# An antibody against an acidic surface of a CdiI protein

How do you grip a surface that is both greasy and charged? Our target, a CdiI immunity protein domain-containing protein from Erwiniaceae, offers a site where valine, leucine and phenylalanine sit among aspartates and glutamates. Covering hydrophobic side chains is favorable, but taking water away from the carboxylates beside them has a price.

Our binder is an antibody Fv, and we compare a series of its mutants, each against the running best. All the structures and binding effects come from computation rather than measurement.

Here is the target: MNKSYKNTGTLIRVFFGQDYDLFGETVEEILDSYLETENPKTAAKVCQEAEYLLSLNDQALTEAFESISQGEFYPEPWGETARTFLEKIKSHLSARL

And here is the starting antibody: VH: QVQLQESGPGLVKPSETLSLTCTVSGFDISKNPWHWVRQAPGKGLEWLGVIGVKGRTKYNTPFTSRLTISVDTSKNQFSLKLSSVTAADTAVYYCARFYFYAPDHWGQGTLVTVSS VL: EIVLTQSPDFQSVTPKEKVTITCRASQSVGDYLHWYQQKPDQSPKLLIKHASELQSGIPSRFSGSGSGTDFTLTINSLEAEDAATYYCQQSGGGTRTFGQGTKLEIK

Modelled complex:
Amino acid sequence: MNKSYKNTGTLIRVFFGQDYDLFGETVEEILDSYLETENPKTAAKVCQEAEYLLSLNDQALTEAFESISQGEFYPEPWGETARTFLEKIKSHLSARL
Amino acid sequence: QVQLQESGPGLVKPSETLSLTCTVSGFDISKNPWHWVRQAPGKGLEWLGVIGVKGRTKYNTPFTSRLTISVDTSKNQFSLKLSSVTAADTAVYYCARFYFYAPDHWGQGTLVTVSS
Amino acid sequence: EIVLTQSPDFQSVTPKEKVTITCRASQSVGDYLHWYQQKPDQSPKLLIKHASELQSGIPSRFSGSGSGTDFTLTINSLEAEDAATYYCQQSGGGTRTFGQGTKLEIK
Repeated sequence: MNKSYKNTGTLIRVFFGQDYDLFGETVEEILDSYLETENPKTAAKVCQEAEYLLSLNDQALTEAFESISQGEFYPEPWGETARTFLEKIKSHLSARL
Repeated sequence: QVQLQESGPGLVKPSETLSLTCTVSGFDISKNPWHWVRQAPGKGLEWLGVIGVKGRTKYNTPFTSRLTISVDTSKNQFSLKLSSVTAADTAVYYCARFYFYAPDHWGQGTLVTVSS
Repeated sequence: EIVLTQSPDFQSVTPKEKVTITCRASQSVGDYLHWYQQKPDQSPKLLIKHASELQSGIPSRFSGSGSGTDFTLTINSLEAEDAATYYCQQSGGGTRTFGQGTKLEIK
């Protein structure tokens, strides 16, 4: 389970990378672009991965999030923490799946 | 199924504006970025630029003064205009959708010849 | 601008041999390096994304490796249908650029 948050990692690297502003101006707009492009089953796996990540304590979550994002994404400039960002992803995607 | 199809004149006179349209079917154009790439005969691929979800454009450096990419959401189309063309602009022009930073859907390509 | 330089420009190859094509970036692109195959009169076809991730539907004889500035596309046991031009493409520098291409021919 914990070996591969690959679906969440792909979402972060592709849609929240240096070209994020091609996909939207807010987290929600960017997630809408993701949902239009990605297979719903893959988006559901992001939700499952996010739920597991959110079950971790804050230290473990921070370490896992840093591993997934690999210096390509930081939630703080968005006004988020790793936890609030993952909560937002899970909430926004699950409401639309 | 997402499909992209280029359309426009195959012949353009030097100094005029090359204008192409890409029609997208099977996908809401307003929800993703869209790209133009070209290939001169016998040459390699050249990325031209992209238009994003909110209309932000990014152009390859040599084209910043001549290139305009735009979108018409009511027709589910996006367009390329390249001004002041020369014979060097003769190429096959492709429209593309990028997924994972790489185009995963391409149009069939349309040859545009700039005749001197 | 990030320049991608491929090697070789050309290679004439016998079926079933292993083929290696390299791509060098003028500055680091992380793992944002992708490989395409283009046959005559066809649109390019994505083979490898993010340096090493095989695109769905692509035969497992294709593989990619590398990070930063040095990347390799490998074709293990070349088939006749693999005669094509191969391009690397980067997306790590804010714009996109392609390598100049590597043409593979069958002997």

Binder residues carry HC for heavy chain or LC for light chain, and unprefixed residues are the target's. Numbering runs sequentially along each chain rather than by an antibody scheme.

At the start, HC Pro33, HC Val50 and HC Val53 gather around the target's Leu22. HC Lys54, HC Arg56, HC Lys58 and LC Arg96 pair with target acids, while the aromatic residues of CDR-H3 reach toward Val14 and Thr37.

## CDR-H1 and the base of CDR-H3

We begin with HC N32H, in CDR-H1, where the asparagine makes a hydrogen bond to Thr37. For binding to the target, this swap is predicted to be inconsequential. Histidine rests against Thr37 without the hydrogen bond, so perhaps packing makes up for the lost polar contact. We keep the asparagine.

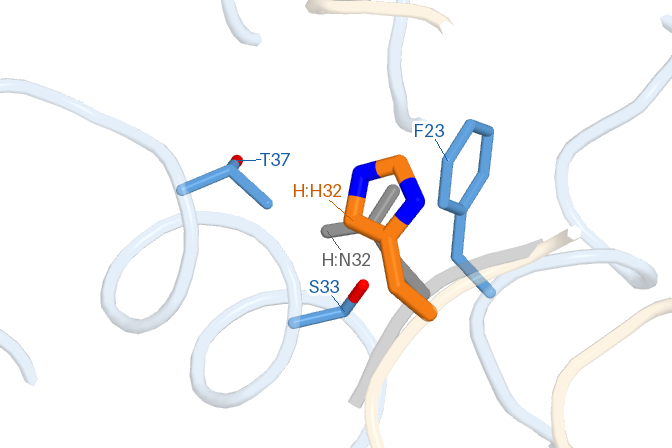
HC N32H, with the old side chain in gray, the new one in orange, and target Phe23, Ser33 and Thr37 in blue. Dashes in these pictures mark polar contacts in a single prediction; some don't hold up in repeat predictions, and the text doesn't count them.

The next mutant pairs HC F98L in CDR-H3 with LC D31T in CDR-L1. Neither original residue has a lasting contact with the target. For this pair, the model expects binding to rise, and both swaps carry forward. HC Leu98 just grazes Leu22, while LC Thr31 finds no steady partner. Nearby, HC Phe100 gains packing against Thr37, and HC Tyr99 loses its hydrogen bond to Glu38. Leucine may let the loop settle, or removing an aspartate may ease repulsion from an acidic target; we cannot separate the two.

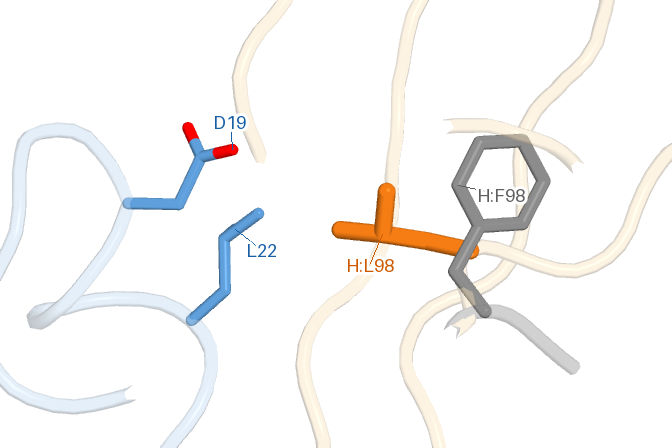
HC F98L, with target Asp19 and Leu22.

Now take HC P33N. This CDR-H1 proline lies against both Leu22 and Phe23. Applied to this binder, the swap yields what is predicted to be a looser binder. Asparagine keeps Leu22 but lets go of Phe23, and HC Phe100 leaves Thr37, although the backbone of LC Thr31 gains a hydrogen bond to Glu72. A polar amide is probably a poorer cover for this hydrophobic pair than the compact proline ring.

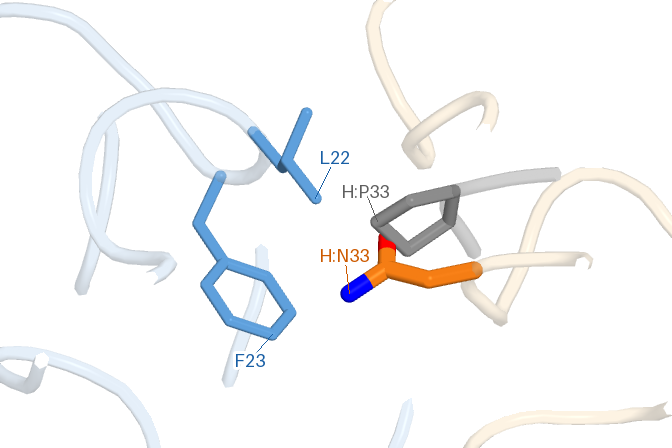
HC P33N, with target Leu22 and Phe23.

## Glycines in CDR-H2 and CDR-L3

HC G52L puts a leucine in CDR-H2, where glycine only brushes Leu22. The binder with this swap is a far weaker predicted hit than the running best. The model cannot place it reliably on the target, so we have no new contacts to read. There may be no room for a side chain, or the loop may need glycine's backbone freedom.

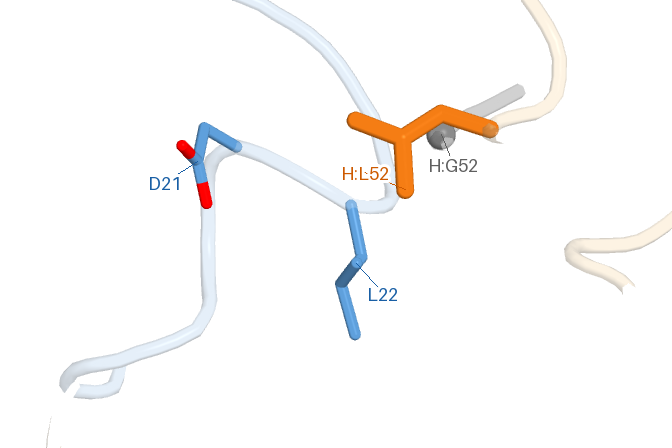
HC G52L, with target Asp21 and Leu22.

What about HC G52D, a charged replacement for the same glycine beside Leu22? Per the model, it probably impairs recognition of the target severely. Again, no trustworthy complex emerges. Repulsion from Asp21 could contribute, but when a greasy side chain and an acidic one both fare so badly, the simpler inference is that this position needs glycine.

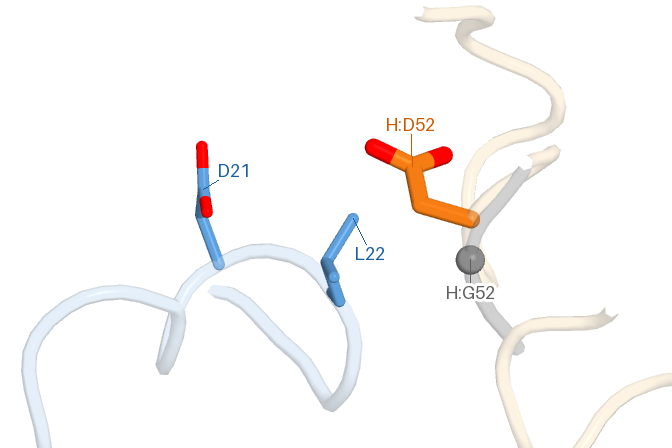
HC G52D, with target Asp21 and Leu22.

Over in CDR-L3, LC G92V replaces a glycine that makes glancing contact with Gln18. For binding to the target, the swap is computed to be harmful. Valine holds no steady contact, and the antibody shifts on the target. HC Phe100 loses Phe15 and Thr37, while HC Tyr101 trades Val14 for Glu38. The branched side chain seems to disturb how the whole Fv sits, at a cost to the other chain.

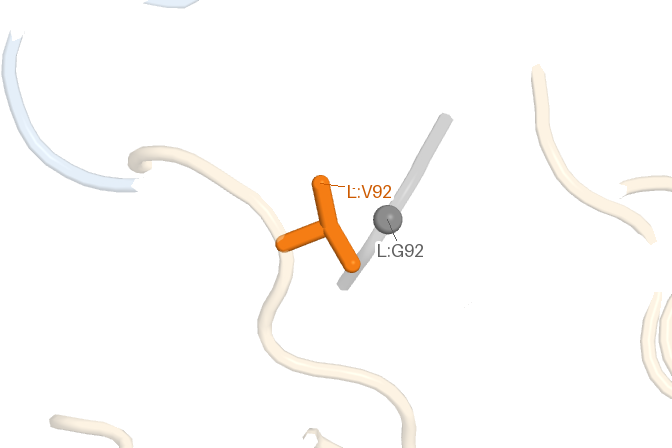
LC G92V, with the old binder laid onto the new pose and no target residue near enough to draw.

## Around target Leu22 and Phe15

Here we introduce two positive charges together, HC P33K and HC F100R. The proline covers Leu22 and Phe23, and the CDR-H3 phenylalanine lies against Phe15 and Thr37. For this mutant, the model expects binding to fall sharply. It finds no dependable bound arrangement, and we cannot apportion the blame. Both swaps put charge against hydrophobic residues, which plausibly costs more than attraction to an acidic target repays.

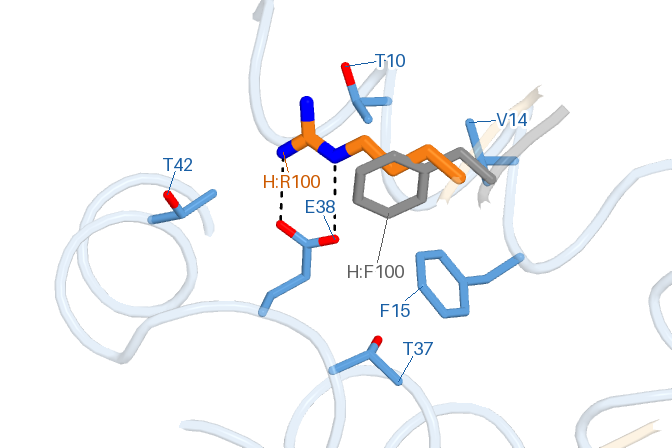
HC F100R, with target Thr10, Val14, Phe15, Thr37 and Glu38.

HC K58D reverses a charge in CDR-H2, where the lysine forms a salt bridge with Asp21 and leans on Leu22. This swap yields a looser binder in the model. The salt bridge disappears, aspartate hardly reaches Leu22, and HC Phe100 loses Thr37. CDR-H1 picks up contacts with Ser33 and Glu36, apparently too little to compensate. The likely trouble is a short, negative side chain facing the target's own carboxylates.

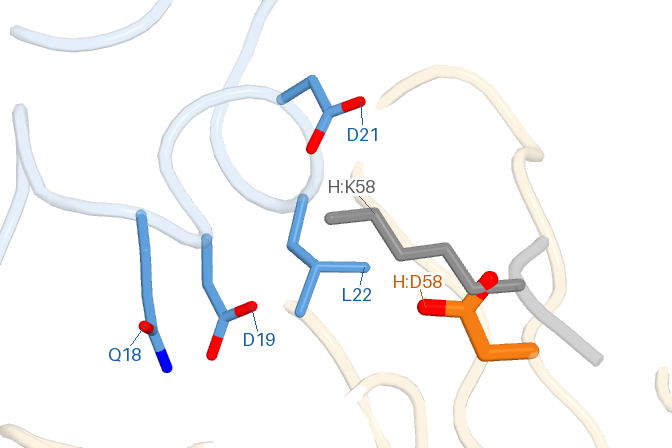
HC K58D, with target Gln18, Asp19, Asp21 and Leu22.

With HC P33H, we try a different ring in place of the proline over Leu22 and Phe23. This mutant is a much weaker computed hit than the running best. Its position on the target is too uncertain to give contacts. Taken with asparagine and lysine, histidine suggests a snug, nonpolar spot that tolerates extra bulk and polarity poorly. The proline stays.

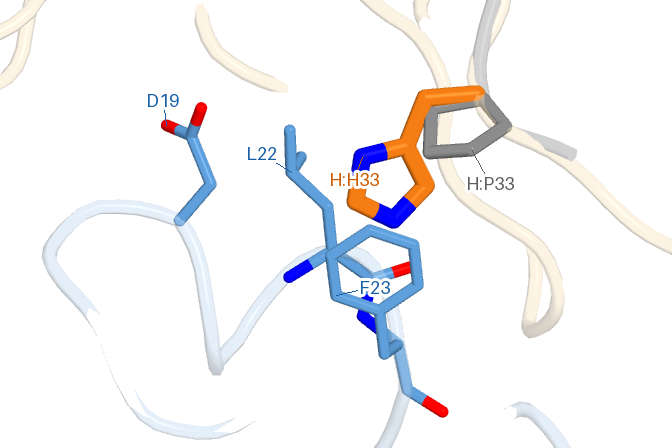
HC P33H laid onto the earlier design's pose, with target Asp19, Leu22 and Phe23.

## Behind the contact surface

HC P103M changes a proline late in CDR-H3 that has no regular contact with the target. Per the model, the swap probably enhances recognition, and it joins the running best. Methionine has no steady target partner either. But look at HC Tyr101: it now hydrogen-bonds to the backbones of Val14 and Asp19 and rests against Asp19. Releasing proline's backbone constraint may let the loop present its other residues better.

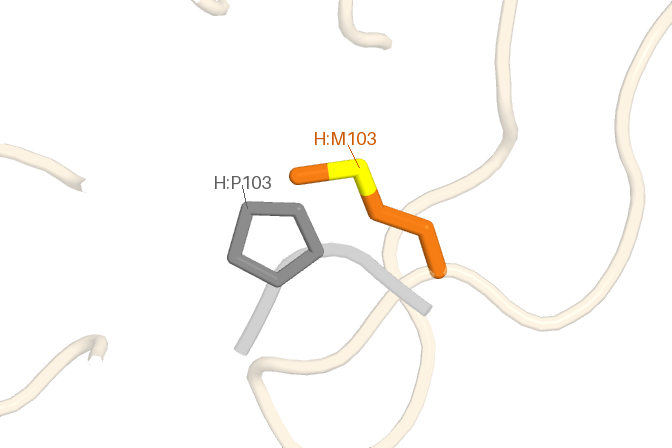
HC P103M, with no target residue near enough to draw.

LC Q55L, in CDR-L2, replaces a glutamine that also stands apart from the target. For binding, this swap is predicted to be beneficial, so we carry it forward. Leucine makes no lasting target contact, and the contacts do not explain the gain. Better packing within the antibody is only a guess.

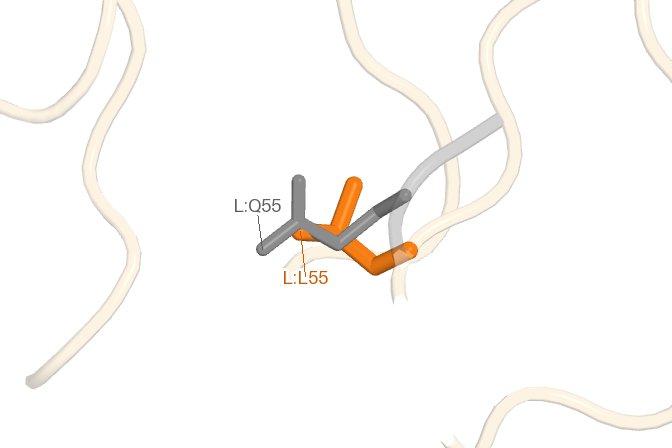
LC Q55L, with no target residue within drawing range.

## The surface from target Val14 to Phe23

Next comes HC F100I. In the running best, this phenylalanine spans Thr10, Phe15, Thr37 and Glu38. Applied here, the swap is expected to yield a looser binder. Isoleucine touches just Val14 and Phe15. HC Tyr101 also loses its Phe23 contact and its hydrogen bond to the Asp19 backbone, and LC Tyr32 loses its bond to the Arg13 backbone. Being hydrophobic seems insufficient; the ring's reach and flat shape probably matter.

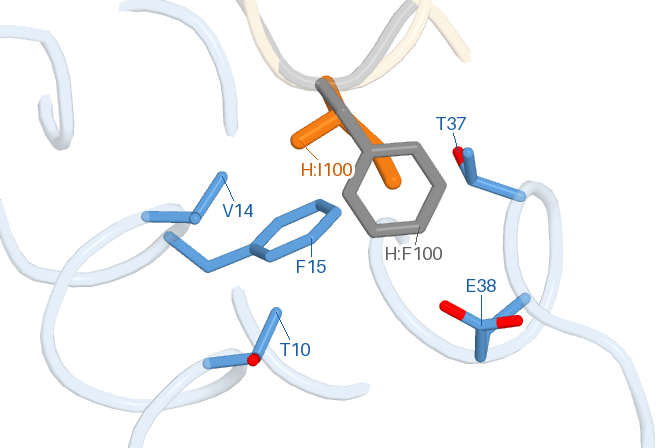
HC F100I, with target Thr10, Val14, Phe15, Thr37 and Glu38.

HC V53K alters a CDR-H2 valine that sits against Phe23 and shares a backbone-to-backbone hydrogen bond with Leu22. The binder with lysine is a weaker predicted hit than the running best. Yet it keeps both interactions and adds packing and a hydrogen bond with Ser33, while neighboring HC Lys54 loses its packing against Glu29. Perhaps partly burying a charge beside Phe23 outweighs the additions. New contacts need not mean a better design.

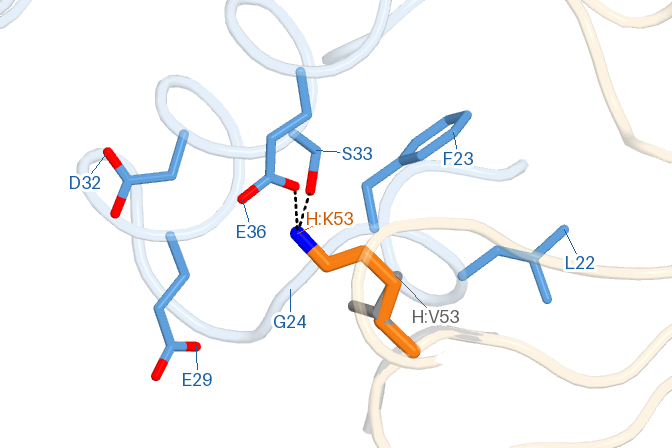
HC V53K, with target Leu22, Phe23, Glu29 and Ser33.

Now we exchange two aromatics for small polar residues, HC F100T and LC Y32N. The phenylalanine touches Thr10, Phe15, Thr37 and Glu38, and the CDR-L1 tyrosine hydrogen-bonds to the Arg13 backbone. This double mutant is modelled as a weaker hit than the running best. Threonine reaches only Val14, and asparagine has no stable contact. Both appear too short to do their predecessors' jobs, though either could account for the decline.

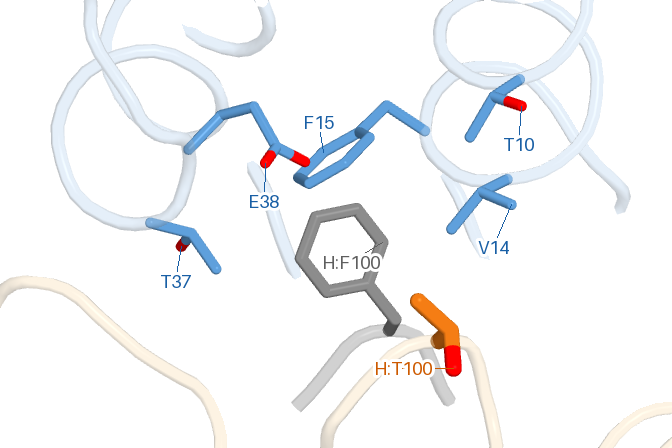
HC F100T, with target Thr10, Val14, Phe15, Thr37 and Glu38.

HC L98V trims one carbon from the CDR-H3 leucine, which by now rests against Phe23. Per the model, this probably impairs recognition by a wide margin. Valine still touches Phe23, and LC His50 even gains a contact with Val14, so the contacts leave the drop unexplained. Leucine may fit the loop's base in a way that neither shorter, beta-branched valine nor the original, bulkier phenylalanine does.

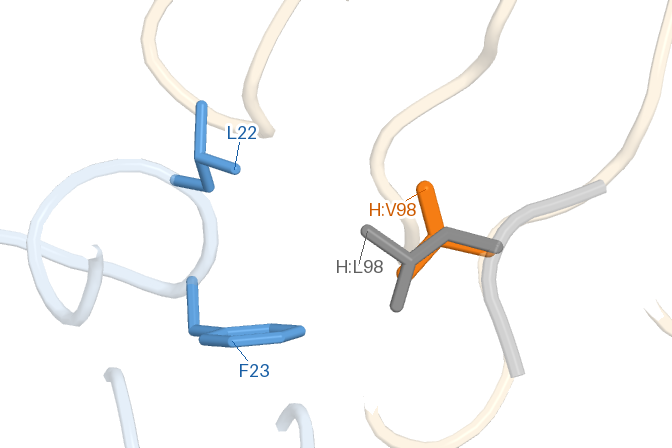
HC L98V, with target Leu22 and Phe23.

HC Y101K replaces a CDR-H3 tyrosine that lies against Val14, Asp19 and Phe23 and hydrogen-bonds to the backbones of the first two. For binding to the target, the swap is computed to be beneficial, and we keep it. Lysine retains the Val14 contact and forms a salt bridge with Asp19. HC Lys58 gains a hydrogen bond to the Gln18 backbone, and LC Tyr32 gives up its Arg13 bond while gaining contact with Glu72. Lysine likely suits this boundary because it offers hydrocarbon to the valine and charge to the aspartate.

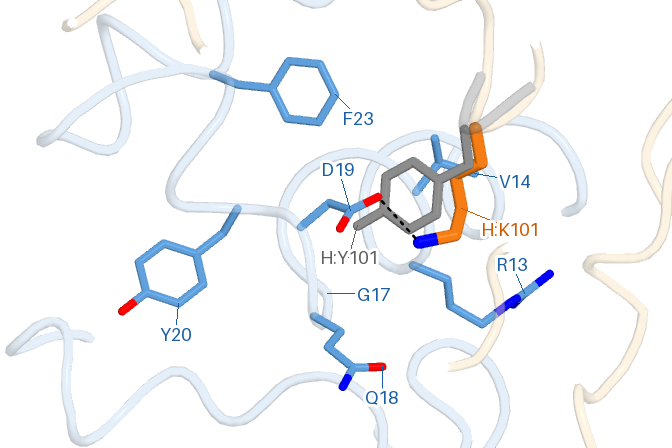
HC Y101K, with target Arg13, Val14, Gln18, Asp19 and Phe23.

## The whole interface

The best design of the series carries HC F98L, HC Y101K, HC P103M, LC D31T and LC Q55L. Its predicted binding is far better than that of the starting antibody, and its interface is modelled with confidence.

Here is its sequence: VH: QVQLQESGPGLVKPSETLSLTCTVSGFDISKNPWHWVRQAPGKGLEWLGVIGVKGRTKYNTPFTSRLTISVDTSKNQFSLKLSSVTAADTAVYYCARLYFKAMDHWGQGTLVTVSS VL: EIVLTQSPDFQSVTPKEKVTITCRASQSVGTYLHWYQQKPDQSPKLLIKHASELLSGIPSRFSGSGSGTDFTLTINSLEAEDAATYYCQQSGGGTRTFGQGTKLEIK

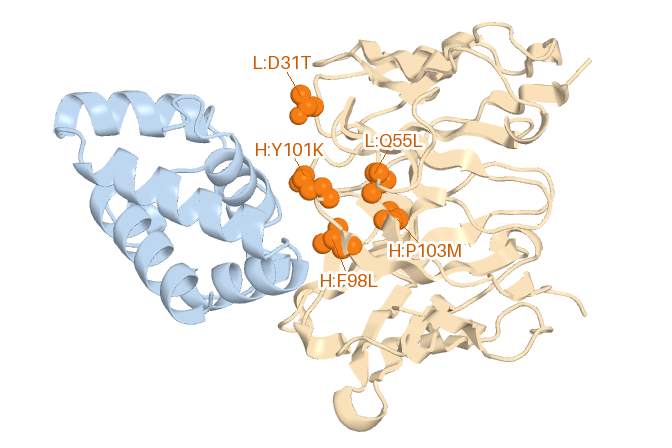
The final complex, with the target in pale blue, the binder in pale orange, and side chains that differ from the start as orange spheres.

So what does this target want? Over Leu22 and Phe23, the predictions favor a closely fitted, nonpolar cover: HC Pro33, HC Val53 with its backbone hydrogen bond, and HC Leu98, alongside the unvaried HC Val50. Toward Phe15 and Thr37, they favor the broad aromatic ring of HC Phe100.

Around that core, they favor positive charges with acidic partners. HC Lys101, HC Lys58 and LC Arg96 meet Asp19; HC Arg56 and HC Lys58 meet Asp21; and HC Lys54 meets Glu29. Of these, only HC Lys58 and HC Lys101 are tested by swaps. Behind the interface, HC Met103 and LC Leu55 are preferred even without steady target contact.

The predictions argue against charged or polar side chains on the hydrophobic patches, an acid facing Asp21, a shorter replacement for HC Leu98, and added bulk at HC Gly52 or LC Gly92. On this acidic target, they reward an added positive charge where it can reach a carboxylate while the nonpolar cover stays in place.